Designing a minibinder against glutathione transferase

The starting design is a 77-residue helical minibinder that lays its first helix along its target, glutathione transferase.

Target: MPEVVLFGLPPSTYVRTAMMALENKQVPYRFENVDFRSDEYLERHPFRRVPAFQHGDVRLFEVLAIGTYVDEVFDGPALQPSDPAALAEMMQWISAVNDYVYDIVVRKCVNERFVKPMRGLEPDEAMIAAAKPVIGQTLDVFDNALSNRDFLAGPKFTLADMFLAPILVYFAVTPEGQEILPGRKHLSTWLERVRQTPGFERINSLG

Starting design: DPEEEFEKFQIKFFIFFLKYFAKSKGKVGELAKKFLKTVEKYKNDDPKSLLKFLKKSLKILYKDHPDVPGVLDFFDY

The two are predicted to dock like this:
């Protein structure tokens, strides 16, 4: 039987999204750390990002492609709703995470608190401060969406939740997340529900 | 304590990358391995002191080994 291999680095939010998809689909996989500068890795990801994925002769990059392939190909719990309206809602939230949440939360806050110091640089406190009200407004959208449902696309845990959760795990521990998240009570409760999903705590312990 | 929780996550995150660099060949790997030995010595110390050491260690790796920045570019996406 063909082996499933996920390539990346465990601290990456999108690598964690892919791990969550594999764990929730109950797919055995091997994780391989990668050297993104190597010519060998360009053969797996032409844009030098993470994650990359292999299943037999199938090679993929982009975590949405990986998650939908895994859901289609393997037996196990569904990662996507079957109802077309719910599926569209799932895709709506994934698009919103990728286009809006990542930029304002990860690029403007989380990276300043985690990545910038590794490079020997101080966080840009003015940029973080300017981002805070926009982060709050952005998270209000998600908090409101969760006011009468357990997960972003309805009653079941889907890929949409798997895209948002790794970002908010990082954000929650920052000073800004500690200030902003408790007031978004539906989103905070949702995050606790996500912590109960298969593999979640193991994935977060990786780094 | 919220500040201590944040610092513990930073420590875990920085230790991951120090271990990652320790697998490199040459001076990067050798220096990262030396820093990791010191991390083990301090692991039960005050988180602020350990975090300060980790930041200094990673800064030295970056300064002395300019090819290291390529590893962290993936955080832009």
């Amino acid at each position: 039987m063909p082996e499933v291999v996920l390539f990346g680095l465990p601290p990456s939010t999108y690598v964690r999204t892919a791990m969550m998809a594999l764990e929730n689909k109950q797919v055995p996989y091997r994780f391989e750390n990668v050297d993104f500068r190597s010519d060998e890795y360009l053969e797996r990801h032409p844009f030098r990002r993470v994650p990359a994925f292999q299943h037999g002769d199938v090679r993929l990059f982009e975590v949405l492609a990986i998650g939908t392939y895994v859901d289609e190909v393997f037996d196990g719990p569904a990662l996507q709703p079957s109802d077309p309206a719910a599926l569209a809602e799932m895709m709506q939230w994934i698009s919103a995470v990728n286009d809006y949440v990542y930029d304002i939360v990860v690029r403007k806050c989380v990276n300043e608190r985690f990545v910038k110091p590794m490079r020997g640089l101080e966080p840009d406190e003015a940029m973080i401060a300017a981002a805070k009200p926009v982060i709050g407004q952005t998270l209000d959208v998600f908090d409101n969406a969760l006011s009468n449902r357990d997960f972003l696309a309805g009653p079941k845990f889907t890929l949409a939740d798997m895209f948002l959760a790794p970002i908010l795990v990082y954000f929650a521990v920052t000073p800004e997340g500690q200030e902003i998240l408790p007031g978004r009570k539906h989103l905070s409760t949702w995050l606790e529900r996500v912590r109960q999903t298969p593999g979640f705590e193991r994935i977060n312990s990786l780094g | 304590d919220p500040e201590e929780e944040f610092e513990k996550f930073q420590i875990k995150f920085f230790i991951f990358f120090l271990k990652y660099f320790a697998k490199s060949k040459g001076k990067v790997g050798e220096l990262a391995k030396k820093f990791l030995k010191t991390v083990e010595k301090y692991k039960n110390d005050d988180p602020k002191s350990l975090l300060k050491f980790l930041k200094k260690s990673l800064k030295i790796l970056y300064k002395d080994h300019p090819d290291v920045p390529g590893v962290l570019d993936f955080f832009d996406y």

Binder F6, F9, F13, F14, F16 and F17 cover a mostly nonpolar target surface including P11, F114, M118, Y170 and V173. Helix 3 meets target M118 through G120, while helix 4 and the tail reach target F36 and several arginines. Every structure and outcome here is computed; none is measured at the bench.

Each round swaps binder residues in the reference, the best design so far, which changes only when a round beats it.

Q: What do K12Y in helix 1 and V71R in helix 4 do?

A: They give a predicted loss. Y12 rests against target L206 and G207, where lysine made only glancing contact. V71 skimmed target F36 and R37, whereas R71 puts positive charge near target R49 and R107, suggesting repulsion.

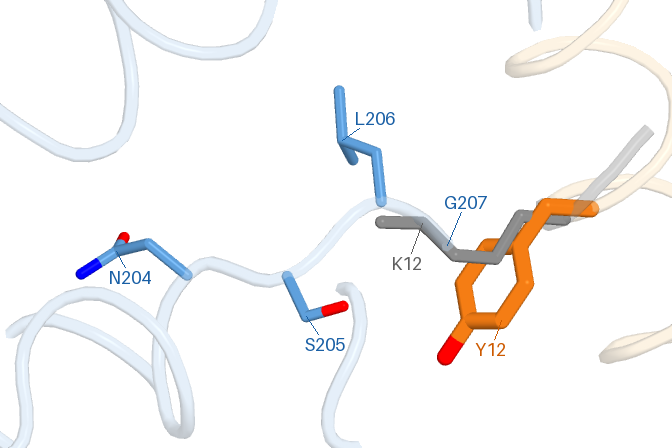
K12Y near target N204 to G207, with the old side chain gray, the new orange and target residues blue. Only one of the repeated predictions is pictured each time, with dashes for its possible hydrogen bonds; the text follows the consensus of the predictions, so the two can differ.

Q: How about F9M in helix 1 with D67Y in helix 4?

A: The pair is computed to be favorable and is carried into the new reference. M9 keeps the ring's contacts with target F114 and V173, perhaps fitting more flexibly. Y67 gives up a salt bridge and backbone hydrogen bond to target R37 and only grazes target D35. Neither swap can claim the gain alone.

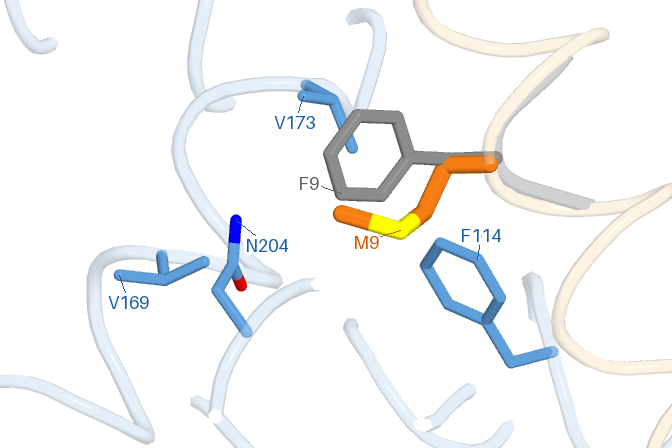
F9M beside target F114 and V173.

Q: What follows from K12A, F14A and, in helix 4, F74V?

A: A predicted loss follows. A12 drops a hydrogen bond to the target N204 backbone. F14 covered target F114, P117 and M118, but alanine reaches only M118, plausibly burying less nonpolar surface. V74 still meets target F36 and adds target L9.

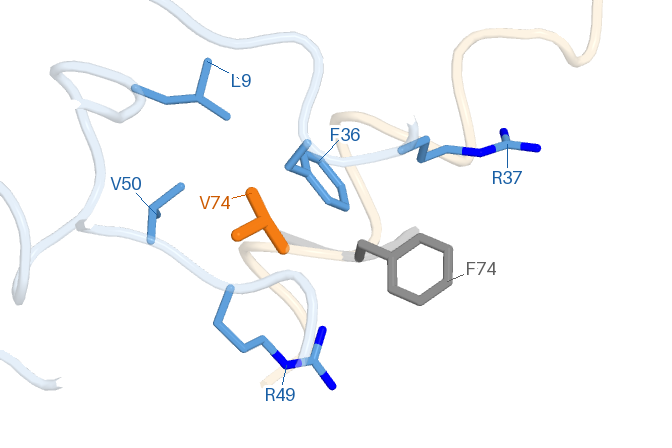
F74V near target L9, F36 and R49.

Q: And F16V and F17Y, with G70Y in helix 4?

A: The predicted loss is large. V16 trades target P10 for G207, while Y17 brings a polar hydroxyl toward nonpolar target L9, P11 and M118. Y70 loses glycine's backbone hydrogen bond to target R37. Any of these could contribute.

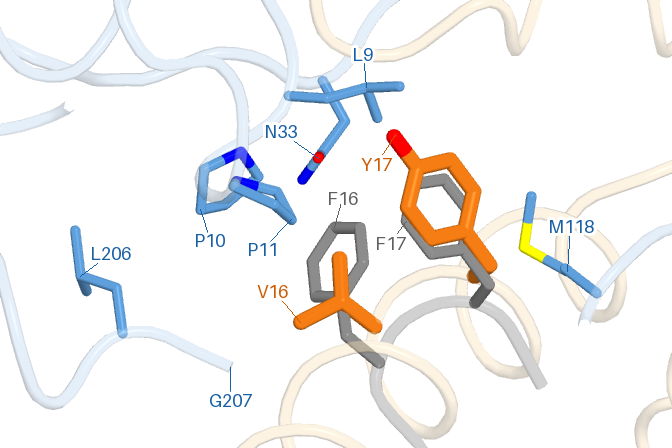
F16V and F17Y around target P10, P11 and M118.

Q: What happens with F16L and, in the tail, D76Y?

A: They are computed to be strongly unfavorable. F16 spanned target P10 and P11, while leucine touches only P11; a flat ring may cover prolines better. Y76 finds target V115 and K116 but forfeits the salt bridge to target R119.

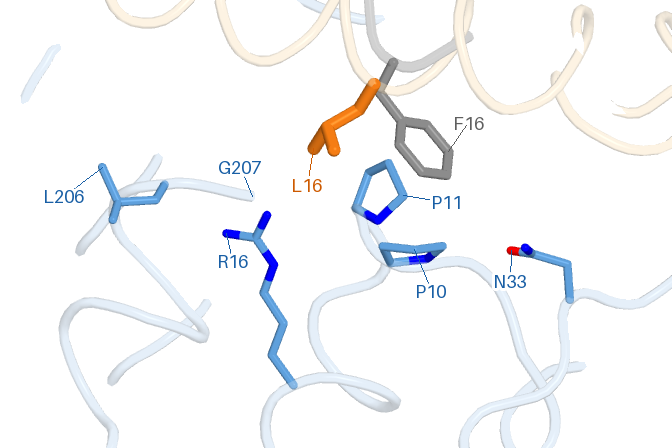
F16L beside target P10 and P11.

Q: Where do K12R, F13H and the tail swap Y77N lead?

A: The prediction hardly moves. R12 shifts from target N204 and G207 to S205, and N77 loosens its hold on target R49. H13 loses phenylalanine's contacts with target P11, V115 and Y170 but hydrogen-bonds to the target F114 backbone, which may compensate.

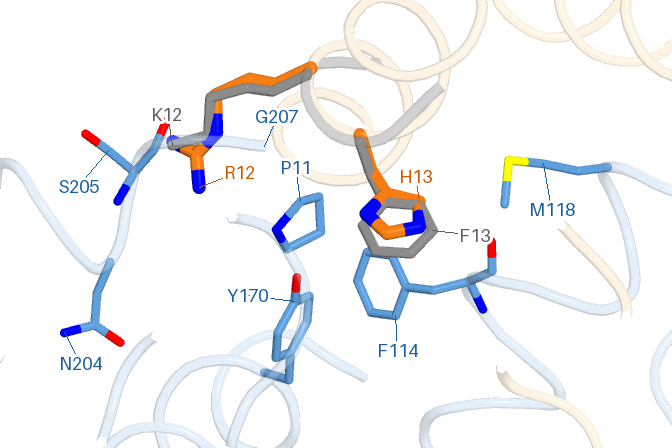
F13H and K12R near target F114, M118 and S205.

Q: What about F14Y, F17L and D76N?

A: Together they bring a large predicted loss. Y14 exchanges contact with target P117 for a hydrogen bond to the target F114 backbone. L17 keeps phenylalanine's partners, target P11 and M118. Uncharged N76 cannot form the salt bridge to target R119, one possible cost.

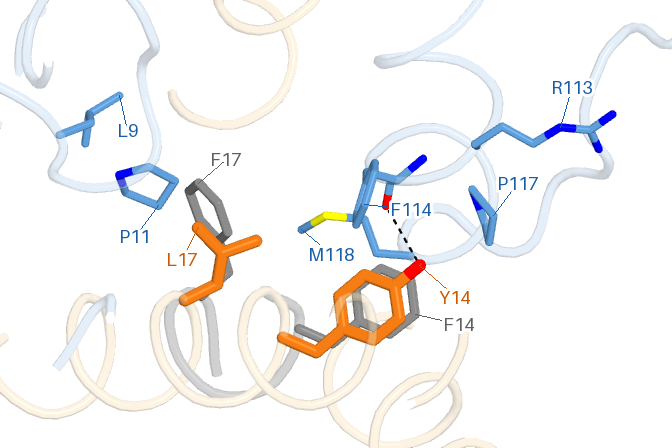
F14Y and F17L near target P11, F114, P117 and M118.

Q: How do P2A and F13N fare in helix 1?

A: They are computed to be very unfavorable. A2 still touches target Q178 but loses its backbone hydrogen bond there. N13 merely brushes target F114 and Y170, and the binder shifts on the target. Asparagine may be too small and polar to replace a ring here.

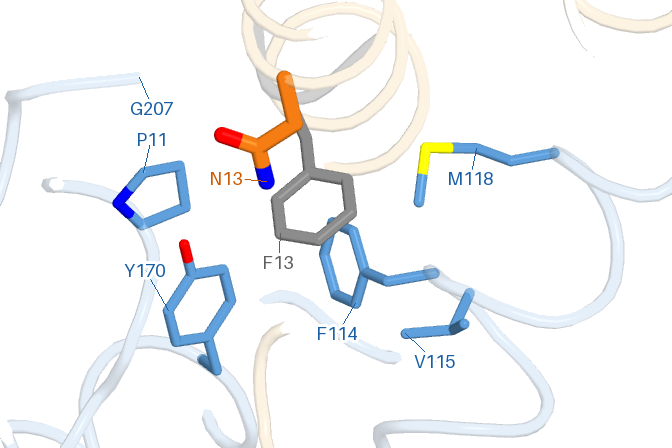
F13N among target P11, F114, M118 and Y170.

Q: What comes of F6L, with K55P and L58S in helix 3?

A: A large loss is predicted. L6 keeps target F114, V173 and P175 but releases R113 and T174. P55 leaves target P117, and proline may disturb the helix. S58 stays against target M118 and hydrogen-bonds to its backbone, but offers less nonpolar surface than leucine.

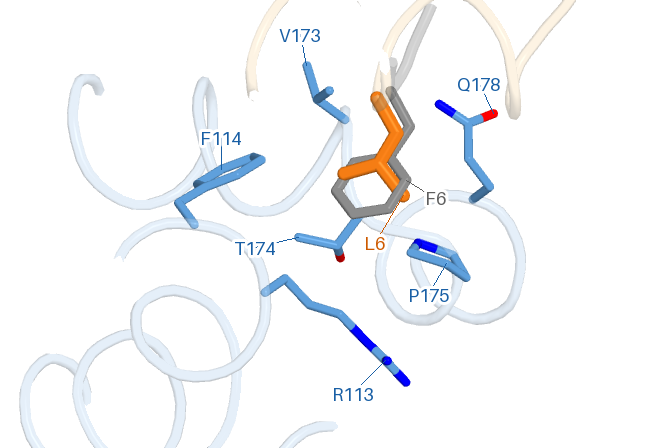
F6L near target R113, F114 and V173 to P175.

Q: Suppose we combine M9L, F74V and D76L?

A: The outcome is a steep predicted loss. L9 holds target V173 but loses F114, and V74 moves from target F36 to R49 and V50. L76 lies against target N111 and V115, without aspartate's salt bridge to target R119.

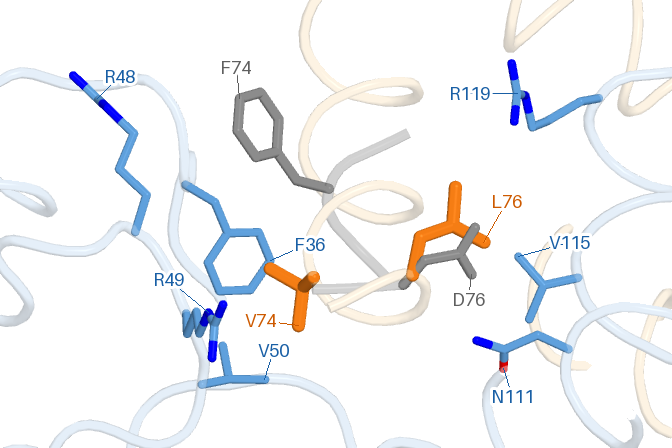
F74V and D76L near target F36, R49, N111 and R119.

Q: What do E3T and F14W do in helix 1?

A: The computed result is essentially unchanged. Either residue at binder position 3 only skims target Q178. W14 still covers target P117 and M118 and hydrogen-bonds to the target F114 backbone, so a larger ring appears to fit.

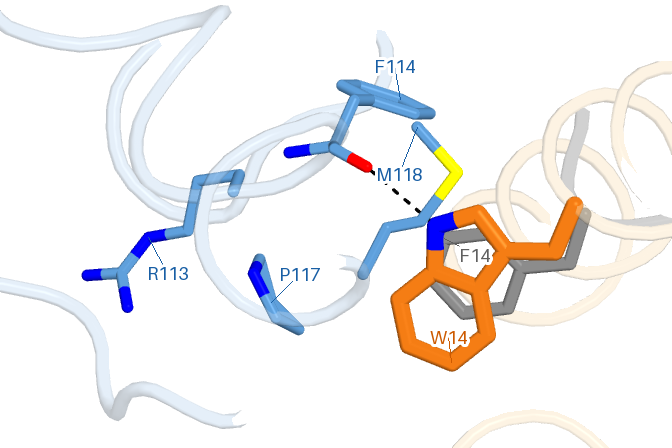
F14W beside target F114, P117 and M118.

Q: And K12A with Y77N?

A: They are predicted to be about neutral. A12 lets go of target N204 and G207, while N77 keeps the backbone hydrogen bond to target R49 without tyrosine's packing. K12A is therefore an unlikely cause of the earlier loss with F14A and F74V.

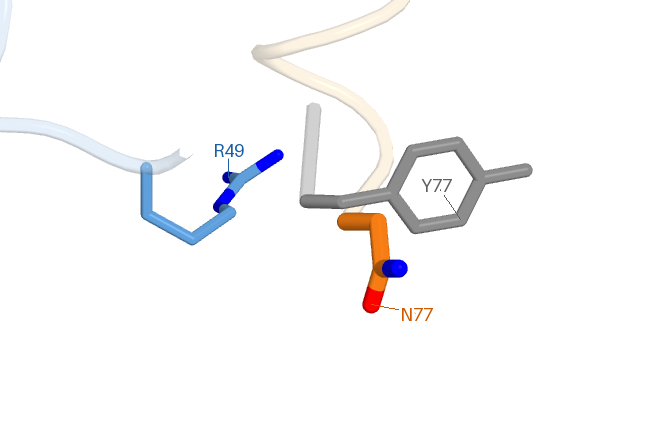
Y77N beside target R49.

Q: What of F17V, with K59L in helix 3?

A: This pair is computed to be markedly unfavorable. F17 bridged target P11 and M118, but the shorter valine reaches only M118. L59 touches target G120 as lysine did. Binder L72 and D73 also lose polar links to target R119, so the cost may be spread out.

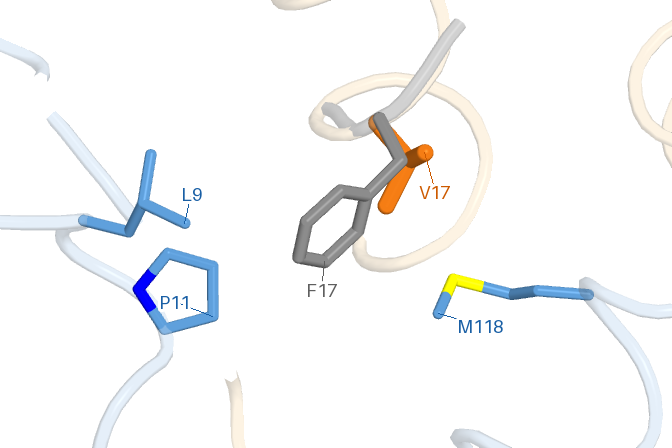
F17V near target L9, P11 and M118.

Q: How do S57A and Y62R in helix 3 fare with V71I?

A: They yield a predicted loss. Binder position 57 has no steady target contact either way, and I71 settles against target F36, which valine only skimmed. R62 lies on target R119 as tyrosine did. Neighboring positive charges may be costly, though the contacts do not settle the cause.

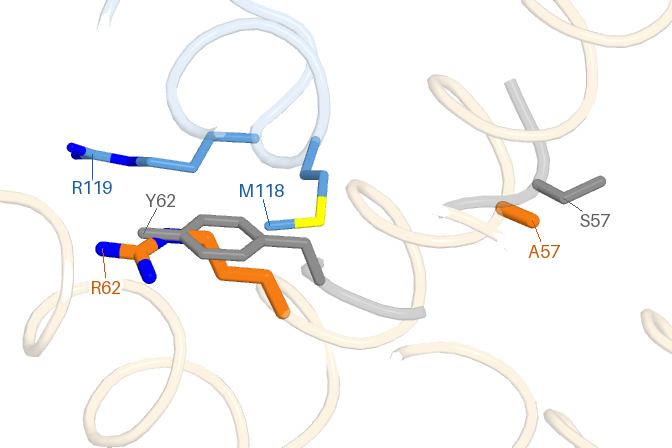
Y62R and S57A near target M118 and R119.

Q: What happens with F6Y and Q10Y in helix 1?

A: The predicted loss is large, and the binder cannot be placed reliably, so its new contacts are unknown. Previously F6 nestled among target R113, F114 and V173 to P175, and Q10 hydrogen-bonded to the target R113 backbone. Two tyrosines may crowd this corner.

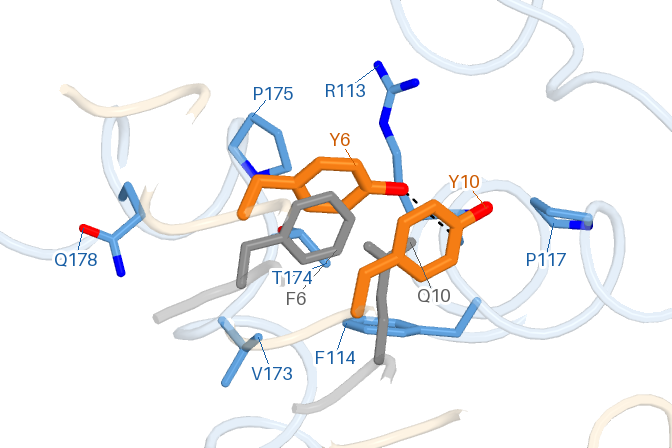
F6Y and Q10Y near target R113, F114 and V173.

Q: And F6Y with K23M, also in helix 1?

A: This is computed to be unfavorable. Y6 keeps all of phenylalanine's partners, and M23 loses only a faint touch on target N33, so the contacts explain little. The hydroxyl may suit the site poorly. The previous round's larger loss hints at a further cost from Q10Y.

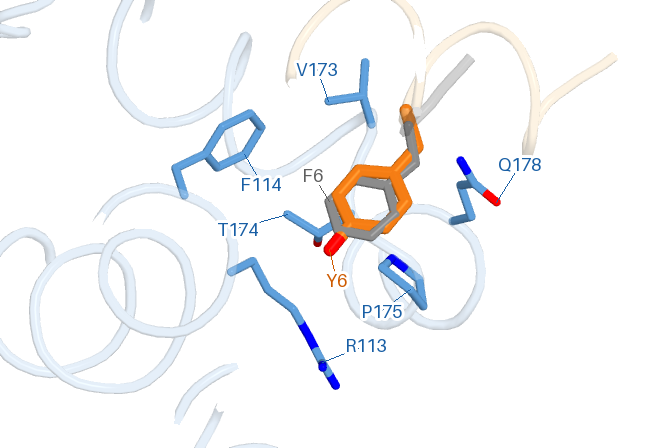
F6Y among target R113, F114 and V173 to P175.

Q: What about F13H, V28L in helix 2, and L58F?

A: They deliver a predicted gain and become the reference. H13 keeps target P11 and Y170, hydrogen-bonds to Y170, and trades target F114, V115 and M118 for L206. F58 replaces leucine against target M118, perhaps covering it better, while position 28 stays off the interface. Since F13H also appeared in a neutral round, the credit belongs to the combination.

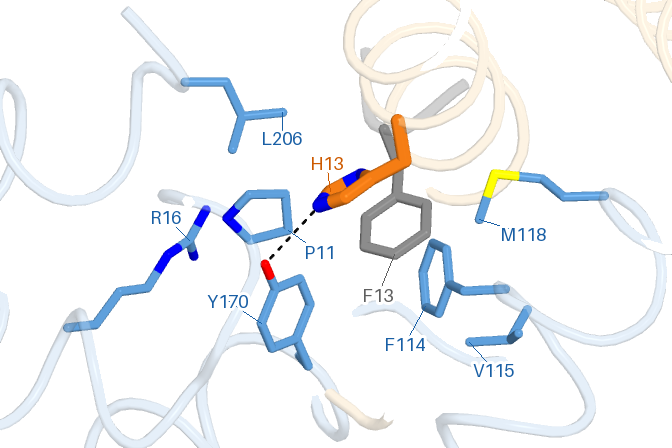
F13H near target P11, Y170 and L206.

That design is the overall best, carrying F9M, F13H, V28L, L58F and D67Y. It is computed to be far more favorable than the start, with a confidently modelled interface.

Final design: DPEEEFEKMQIKHFIFFLKYFAKSKGKLGELAKKFLKTVEKYKNDDPKSLLKFLKKSFKILYKDHPYVPGVLDFFDY

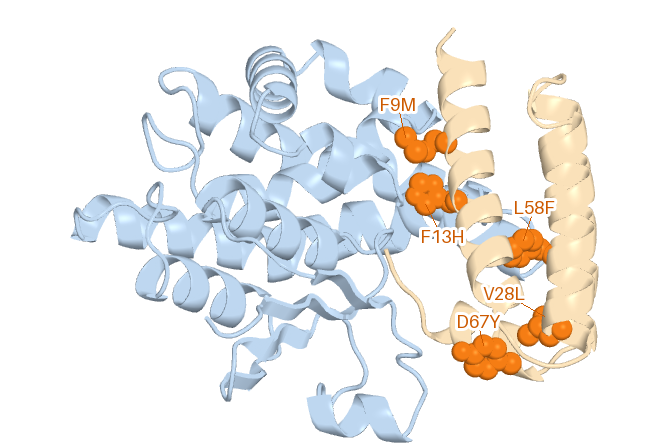
The final complex, with the target pale blue, the binder pale orange and side chains that differ from the start as orange spheres.

What does this target want? Because swaps came in groups, each preference is an inference. The predictions favor a largely aromatic first helix: binder F6 by target F114 and V173, a large ring at 14 over target P117 and M118, and F16 and F17 against the target P10 and P11 stretch. They favor methionine at binder position 9, accept phenylalanine or histidine at 13, and support keeping Q10 for its hydrogen bond. Positions 3 and 12 look more forgiving.

Elsewhere, they favor a bulky nonpolar residue at binder 58 against target M118, Y62 on target R119, and F74 on target F36. Every replacement of binder D76 accompanies a large predicted loss, although in the final model it hydrogen-bonds to target N111 while binder D73 pairs with target R119. The predictions argue against replacing the first helix's rings at 6, 13, 14, 16 and 17 with smaller ringless side chains, against tyrosine at 6, and against adding positive charge beside the target's arginines.